# Designing a minibinder for a Streptomyces SRPBCC family protein

Target sequence: MPAAAVSLAADCRAGPAGCYDLYTYGYTLGLHPFTGPDAVRRQLTDHFWLFPVSGGCAGRIRAGARCELLGGNPVEVEYIGDDFFQINTLPGHQLGRGMHIRFAFSRTLGFHTMTVRAWQDRPTDCTGEAFCNGVNRAFAWVTWRVLAKTLRFTAYAA

Starting binder: MKSEFSNEELAKELEEIVKKYPAKDGDDMDNETLIEILEELLKFVDKFPISPFKKLFEKIIEFLKN

Predicted starting complex, target first:
């Protein structure tokens, strides 16, 4: 009795399966064999002003919190796990509601990577249109590169 | 006069801008390079004045300068 027979609509809060995929980017954070990826996640979520578009989401974020990112873009913190956290856009966000962005941290043979994956419940006016979604993807690529650079200097220098 | 570029062609031009800066090959990308990428993206997006991203690009540039 597989769960597929029960799941007629995708649960996009749980993951991207069956949802509108937007991008997956990976960023190296360097060789740090004695730091856990959970410590990197904590550094960011405890000091969220490190997040380049933090806006009104400063300090320590917690699961279930709602705040406005840069430009008055409302989000909620869906999950904070050991080595990842996930946000979801709310009604009023410029890119549309229901965009889930997961920031995951990993260590393989001492090398750290941040993986950022975004997906959406369904395409919006912007993300469903090739040019506007192209700008979204380019903006995200650069923005998360800025985050990775910030973490290289703040999550491991302490 | 109607636009001579399709949205798909514009999206491809955006990808070409990003490809100029191969992130996989560098250990780190300095703030001047990140600002250059953002300014190039901003100039491209400015050609289309109805864009939700202009203010966001400008704020990220401010973040990198501070």
């Amino acid at each position: 009795m597989p769960a597929a027979a029960v799941s007629l609509a995708a649960d996009c809060r749980a993951g991207p399966a069956g949802c509108y995929d937007l991008y997956t980017y990976g960023y190296t954070l360097g060789l740090h064999p004695f730091t856990g990826p959970d410590a990197v996640r904590r550094q960011l979520t405890d000091h969220f002003w490190l997040f380049p578009v933090s806006g009104g989401c400063a300090g320590r974020i917690r699961a279930g919190a709602r705040c406005e990112l840069l430009g008055g873009n409302p989000v909620e913190v869906e999950y904070i796990g050991d080595d990842f956290f996930q946000i979801n856009t709310l009604p009023g966000h410029q890119l549309g509601r229901g965009m889930h962005i997961r920031f995951a941290f990993s260590r393989t043979l001492g090398f750290h990577t941040m993986t950022v994956r975004a997906w959406q419940d369904r395409p919006t006016d912007c993300t469903g249109e090739a040019f506007c979604n192209g700008v979204n993807r380019a903006f995200a690529w650069v923005t998360w590169r800025v985050l990775a650079k910030t973490l290289r200097f703040t999550a491991y220098a302490a | 006069m109607k636009s001579e570029f399709s949205n798909e062609e514009l999206a491809k031009e955006l990808e070409e801008i990003v490809k100029k800066y191969p992130a996989k090959d560098g250990d780190d990308m300095d703030n001047e390079t990140l600002i250059e990428i953002l300014e190039e993206l901003l100039k491209f997006v400015d050609k289309f004045p109805i864009s939700p991203f202009k203010k966001l690009f400008e704020k990220i540039i401010e973040f990198l300068k501070n």

All structures and outcomes here come from computation, not from measurements of binding.

## Step 1: N to I at position 7, D to T at 28, F to M at 48

The binder's N7 hydrogen-bonds to target E129 and lies against F131. Binder F48 also meets F131, while D28 grazes target R152. Is this variant's binding stronger or weaker?

Prediction: Weaker. No reliable pose emerges, so contacts cannot explain the result. The replacements are dropped.

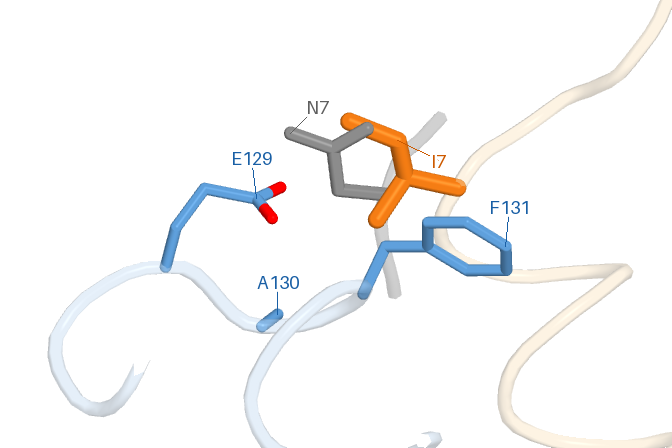
N to I at position 7 near target E129, A130 and F131, with old side chains gray, new ones orange and target residues blue. Only one of the repeated predictions is pictured each time, with dashes for its possible hydrogen bonds; the text follows the consensus of the predictions, so the two can differ.

## Step 2: N to S at position 7, P to H at 22

Binder N7 bonds to target E129, while P22 has no lasting contact. Is binding lower or higher after these replacements?

Prediction: Higher. S7 keeps the E129 bond and adds one to the target's F131 backbone, H22 lies against target W141, and binder D25 gains a salt bridge to target R145. Either replacement could be responsible, and both enter the working design.

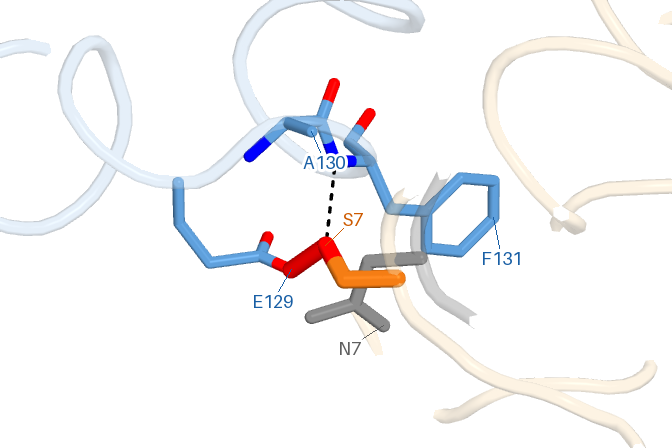
N to S at position 7 beside target E129, A130 and F131.

## Step 3: S to A at position 7, L to F at 41

Binder S7 hydrogen-bonds to target E129 and F131, and L41, in the second helix, rests on target A138. Would this pair hurt the binder's grip?

Prediction: Yes, it would weaken binding. A7 has no hydroxyl for those bonds, F41 spreads onto target F139 and V142, and the pose shifts. Lost bonds or added bulk may be the cause. Neither replacement stays.

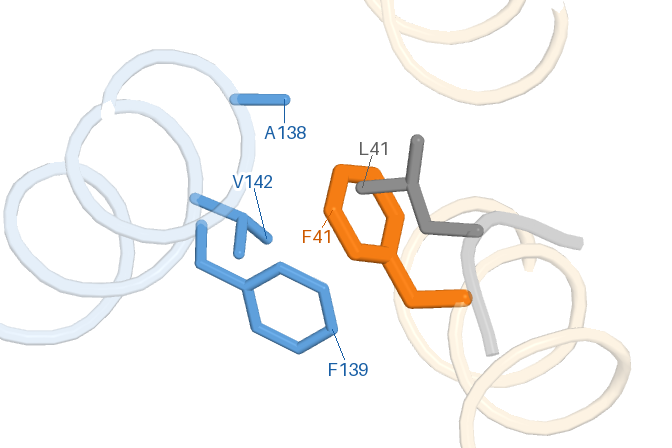
L to F at position 41 with target A138, F139 and V142.

## Step 4: F to I at position 57, K to E at 59, I to M at 60

In the binder's third helix, F57 touches target V135 and F139, K59 touches L70, and I60 touches P52, V53 and F139. Would adopting this variant improve the working design?

Prediction: Yes, an improvement. I57 keeps F139, M60 meets F139 and T143, and E59 adds a hydrogen bond to the target's G71 backbone. That bond or a better nonpolar fit may help. All three carry forward.

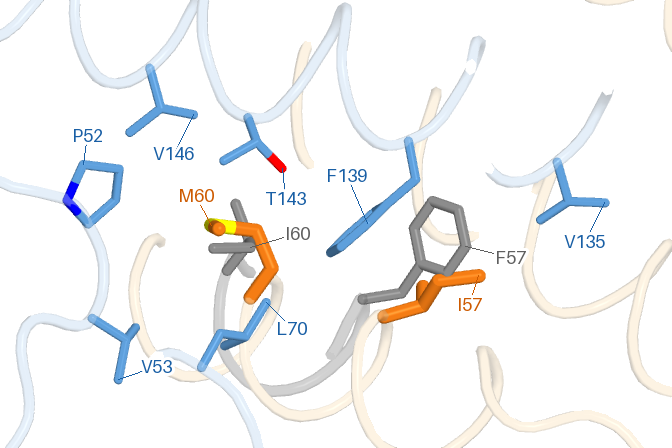
F to I at position 57 and I to M at 60 near target V135, F139 and T143.

## Step 5: E to K at position 8, F to M at 48

Binder E8 only brushes target A130, and loop residue F48 leans on target F131. Do these replacements strengthen or weaken the complex?

Prediction: They do neither. K8 makes no persistent contact, while M48 covers target F131 and C132, suggesting that position 48 needs no ring. The working design is unchanged.

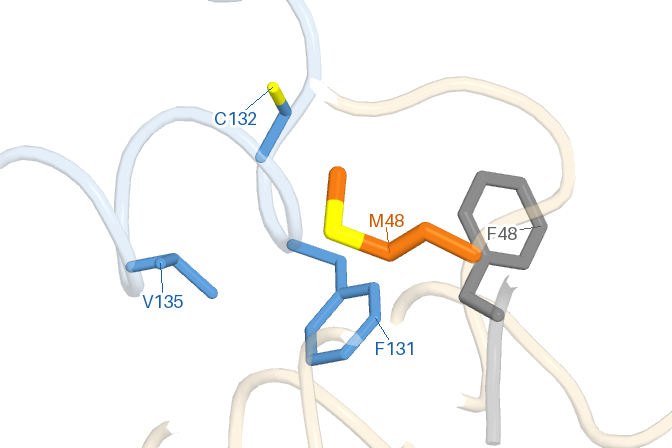
F to M at position 48 by target F131, C132 and V135.

## Step 6: L to Y at position 38, L to I at 41, F to K at 48

Binder L38 sits against target F139 and V142, L41 against A138, and F48 against F131. Is this variant expected to be the better binder?

Prediction: Yes, better. All those contacts survive, and Y38 hydrogen-bonds to the side chain and backbone of target T143. Its hydroxyl might help, but no single replacement can take the credit. All three are kept.

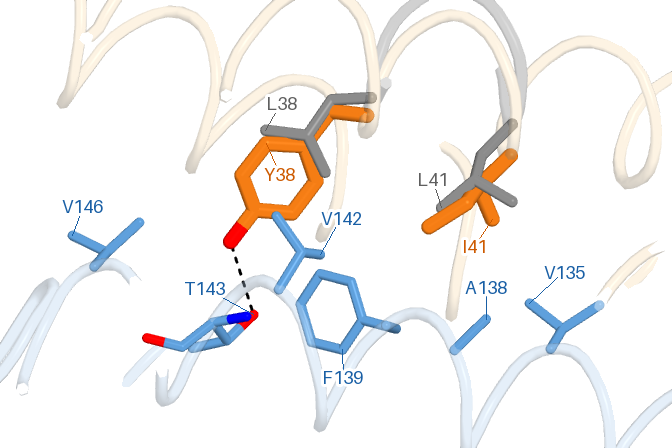
L to Y at position 38 and L to I at 41 facing target A138, F139, V142 and T143.

## Step 7: I to M at position 37, Y to S at 38, F to Y at 53

Binder I37 contacts target W141 and V142, and Y38 bonds to T143. Binder F53 nestles among target L95, C126, C132, V135, N136 and F139. Is binding now stronger or weaker?

Prediction: Neither; about equal. M37 and Y53 keep the old contacts, and Y53 adds a hydrogen bond to N136. S38 loses the T143 bonds and merely grazes V142. Gain and loss may cancel, or both may be minor. Nothing is adopted.

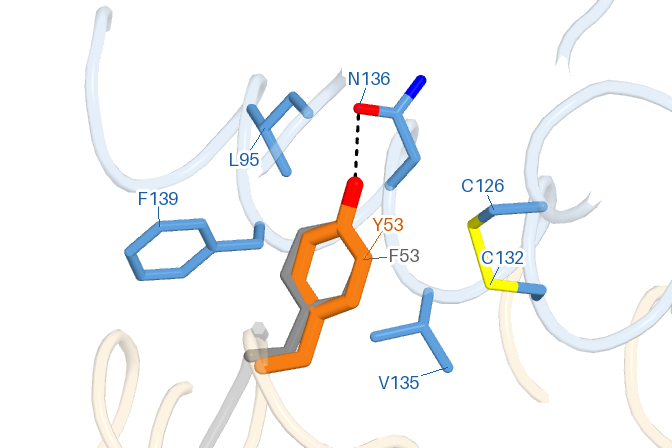
F to Y at position 53 among target L95, C126, N136 and F139.

## Step 8: E to V at position 8, N to Q at 31, I to Y at 50

Binder E8 rests on target A130, N31 hydrogen-bonds to K149, and I50 touches F131 and C132. Is binding lower or higher afterward?

Prediction: Neither; essentially the same. V8 and Q31 only skim their partners, and Y50 has no steady contact, so the old contacts seem dispensable. The working design stands.

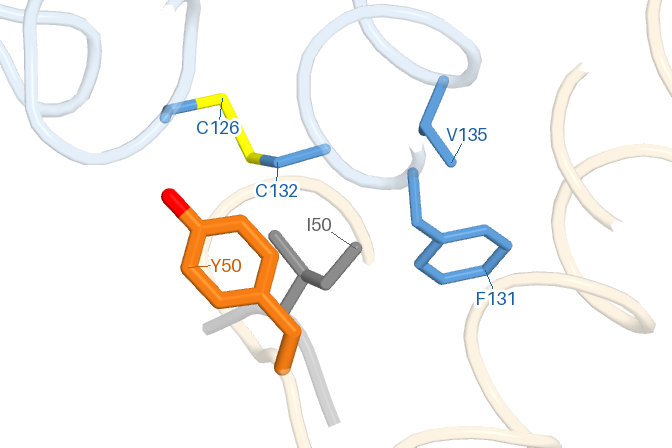
I to Y at position 50 near target F131 and C132.

## Step 9: L to K at position 14, D to E at 25, G to S at 26

In the binder's first helix, L14 lies on target F131, G134 and V135. Binder D25 and G26 have no stable contacts here. Would this variant hurt the grip?

Prediction: Yes, it would weaken binding greatly. K14 loses F131, while E25 forms a salt bridge to target R145 and S26 brushes it. Placing a charge on a nonpolar patch plausibly outweighs the bridge. All three are discarded.

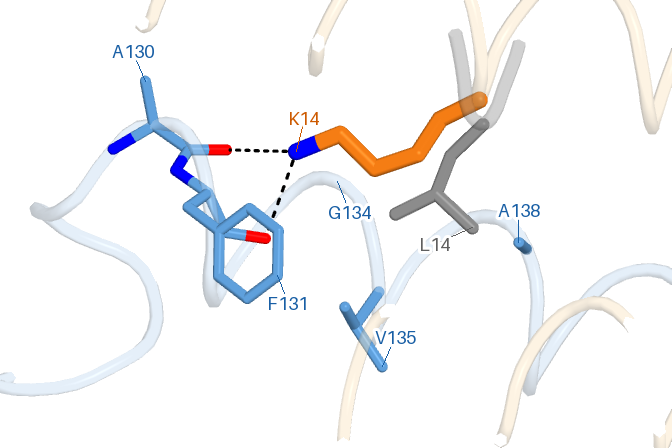
L to K at position 14 against target F131, G134 and V135.

## Step 10: D to N at position 25

Binder D25, at the end of the first helix, has no consistent target contact. Would this variant improve the working design?

Prediction: Yes, an improvement. N25 makes no steady contact either. Binder D27 gains a backbone hydrogen bond to target R145, while binder E15 loses a salt bridge to target R137. The benefit appears indirect, perhaps because removing a charge settles the adjoining loop. N25 stays.

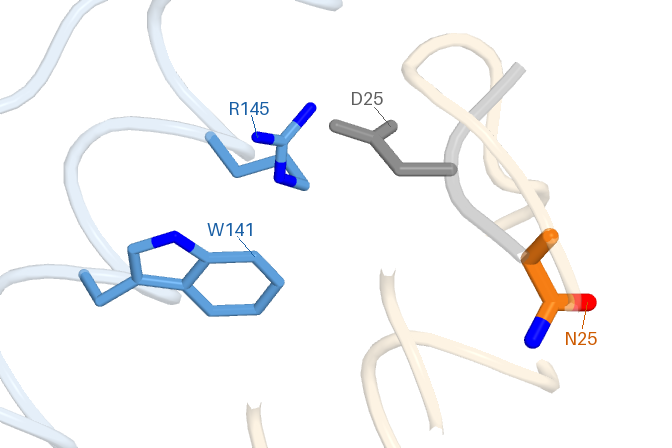
D to N at position 25 near target W141 and R145.

## Step 11: L to V at position 10, A to V at 11, V to W at 45

Binder L10 touches target F131, A11 skims A130, F131 and G134, and V45 meets V135. Does this set strengthen or weaken the complex?

Prediction: It weakens it substantially. V10 keeps F131 and V11 rests on A130, but W45 loses V135. Tryptophan may be too large here, and valines favor helices less than the residues they replace. The set is dropped.

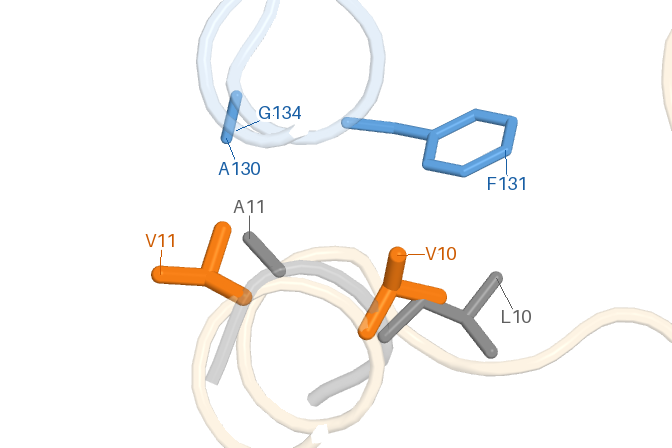
L to V at position 10 and A to V at 11 beside target A130, F131 and G134.

## Step 12: E to H at position 8

Binder E8 lies against target A130. Is this variant expected to be the better binder?

Prediction: No, comparable. H8 makes the same contact, suggesting that the acidic charge matters little. E8 remains.

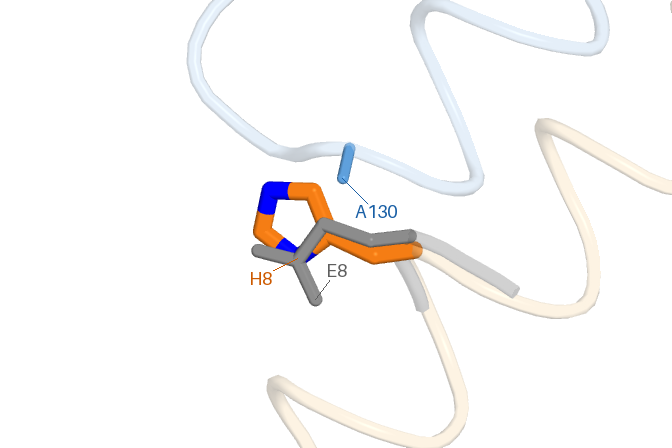
E to H at position 8 next to target A130.

## Step 13: K to E at position 48, F to M at 53, L to R at 64

Binder K48 now pairs with target E129 and touches F131. Binder F53 occupies the pocket by target L95 and F139, and L64 meets target V146. Is this variant's binding stronger or weaker?

Prediction: Much weaker. E48 loses the salt bridge, M53 loses target C126 and C132, and R64 still touches V146. Repulsion from E129, a less filled pocket and a charge against valine could each contribute. None is retained.

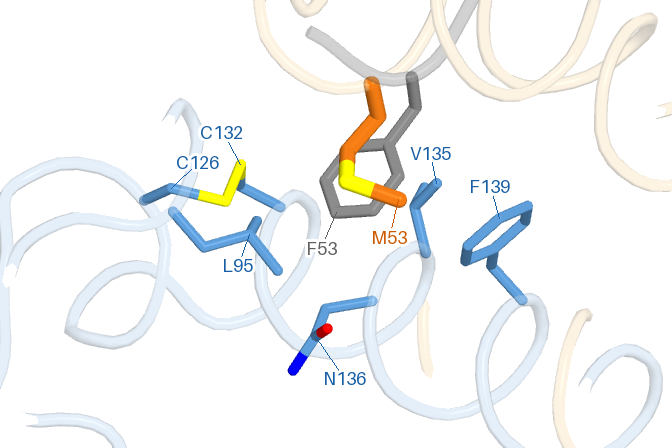
F to M at position 53 among target L95, C126, C132 and F139.

## Step 14: K to Y at position 48, F to M at 53

Binder K48 again starts with its bridge to target E129, and F53 with its pocket. Is binding lower or higher with this pair?

Prediction: Lower. Y48 touches target F131 without the bridge, and M53 again misses C126 and C132. The repeat suggests that this pocket prefers a ring, although both variants also give up K48. The working design holds.

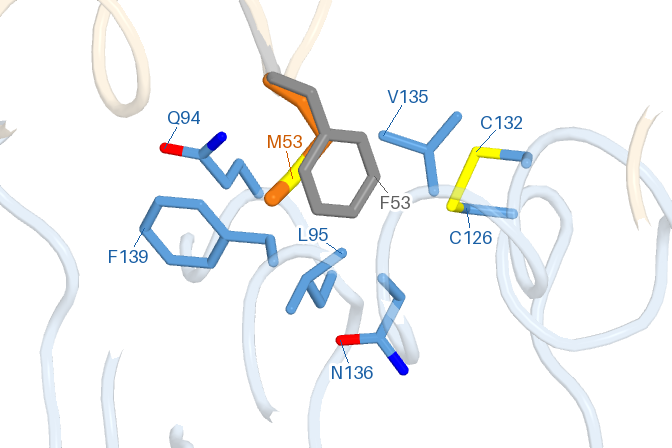
F to M at position 53 near target Q94, L95, C126 and C132.

## Step 15: Y to N at position 38

Binder Y38 contacts target F139 and V142 and hydrogen-bonds to T143. Would this replacement hurt the grip?

Prediction: No, binding should hold steady. N38 touches only V142, so the T143 bonds appear optional and may not explain the gain in step 6. Y38 remains.

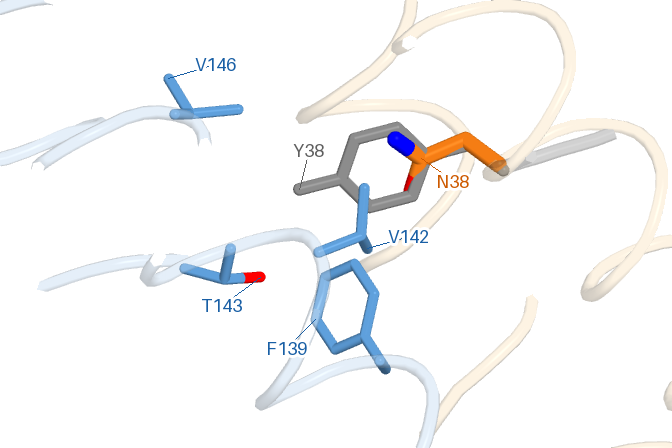
Y to N at position 38 facing target F139, V142 and T143.

## Step 16: L to V at position 14, L to E at 34, E to R at 59

Binder L14 now touches target V135 and A138, L34 lies along R145 and K149, and E59 meets L70 and bonds to the G71 backbone. Would this variant improve the working design?

Prediction: No, a setback. V14 trades A138 for F131, and R59 loses the G71 bond. E34 forms a salt bridge to K149 but sits against target V142 and V146, nonpolar neighbors that may suit it poorly. Binder D27 also loses its bridge to R145. The replacements are dropped.

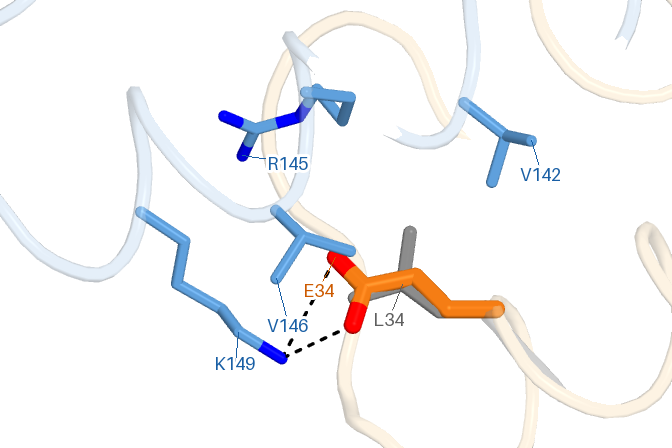
L to E at position 34 with target V142, R145, V146 and K149.

## The final design

The best design carries the replacements from steps 2, 4, 6 and 10. It is predicted to bind far better than the start, with a confidently modelled interface.

Final binder: MKSEFSSEELAKELEEIVKKYHAKNGDDMDNETLIEIYEEILKFVDKKPISPFKKLIEEMIEFLKN

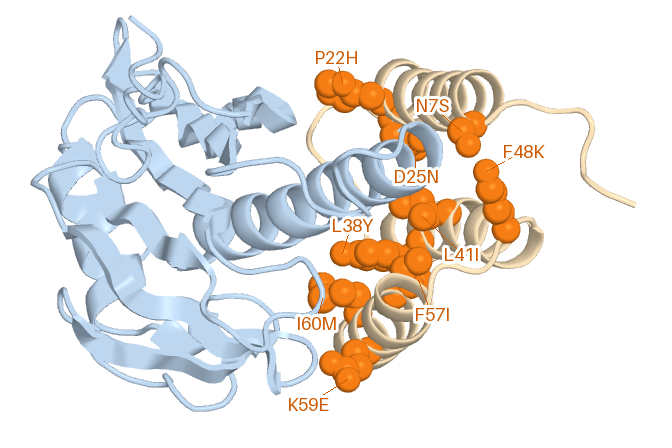
The final complex, with the target pale blue, the binder pale orange and changed side chains as orange spheres.

## What this target wants

The predictions favor nonpolar coverage of the target's helical face from F131 to V146, supplied by binder L10, L14, I41, V45, I57, M60 and L64. They also favor an aromatic ring at binder position 53, in the pocket by target L95, C126 and F139.

Around that core, the favored design has polar partners: binder S7 and K48 for target E129, D27 for R145, and E59 for the G71 backbone. It also places H22 against target W141 and neutral N at position 25. Binder positions 8 and 38 appear tolerant.

The predictions argue against nonpolar residues at binder position 7, charges at 14, 34 or 64, an acid at 48, large rings at 41 or 45, and methionine at 53. These cautions are inferences, because each of those replacements came with others.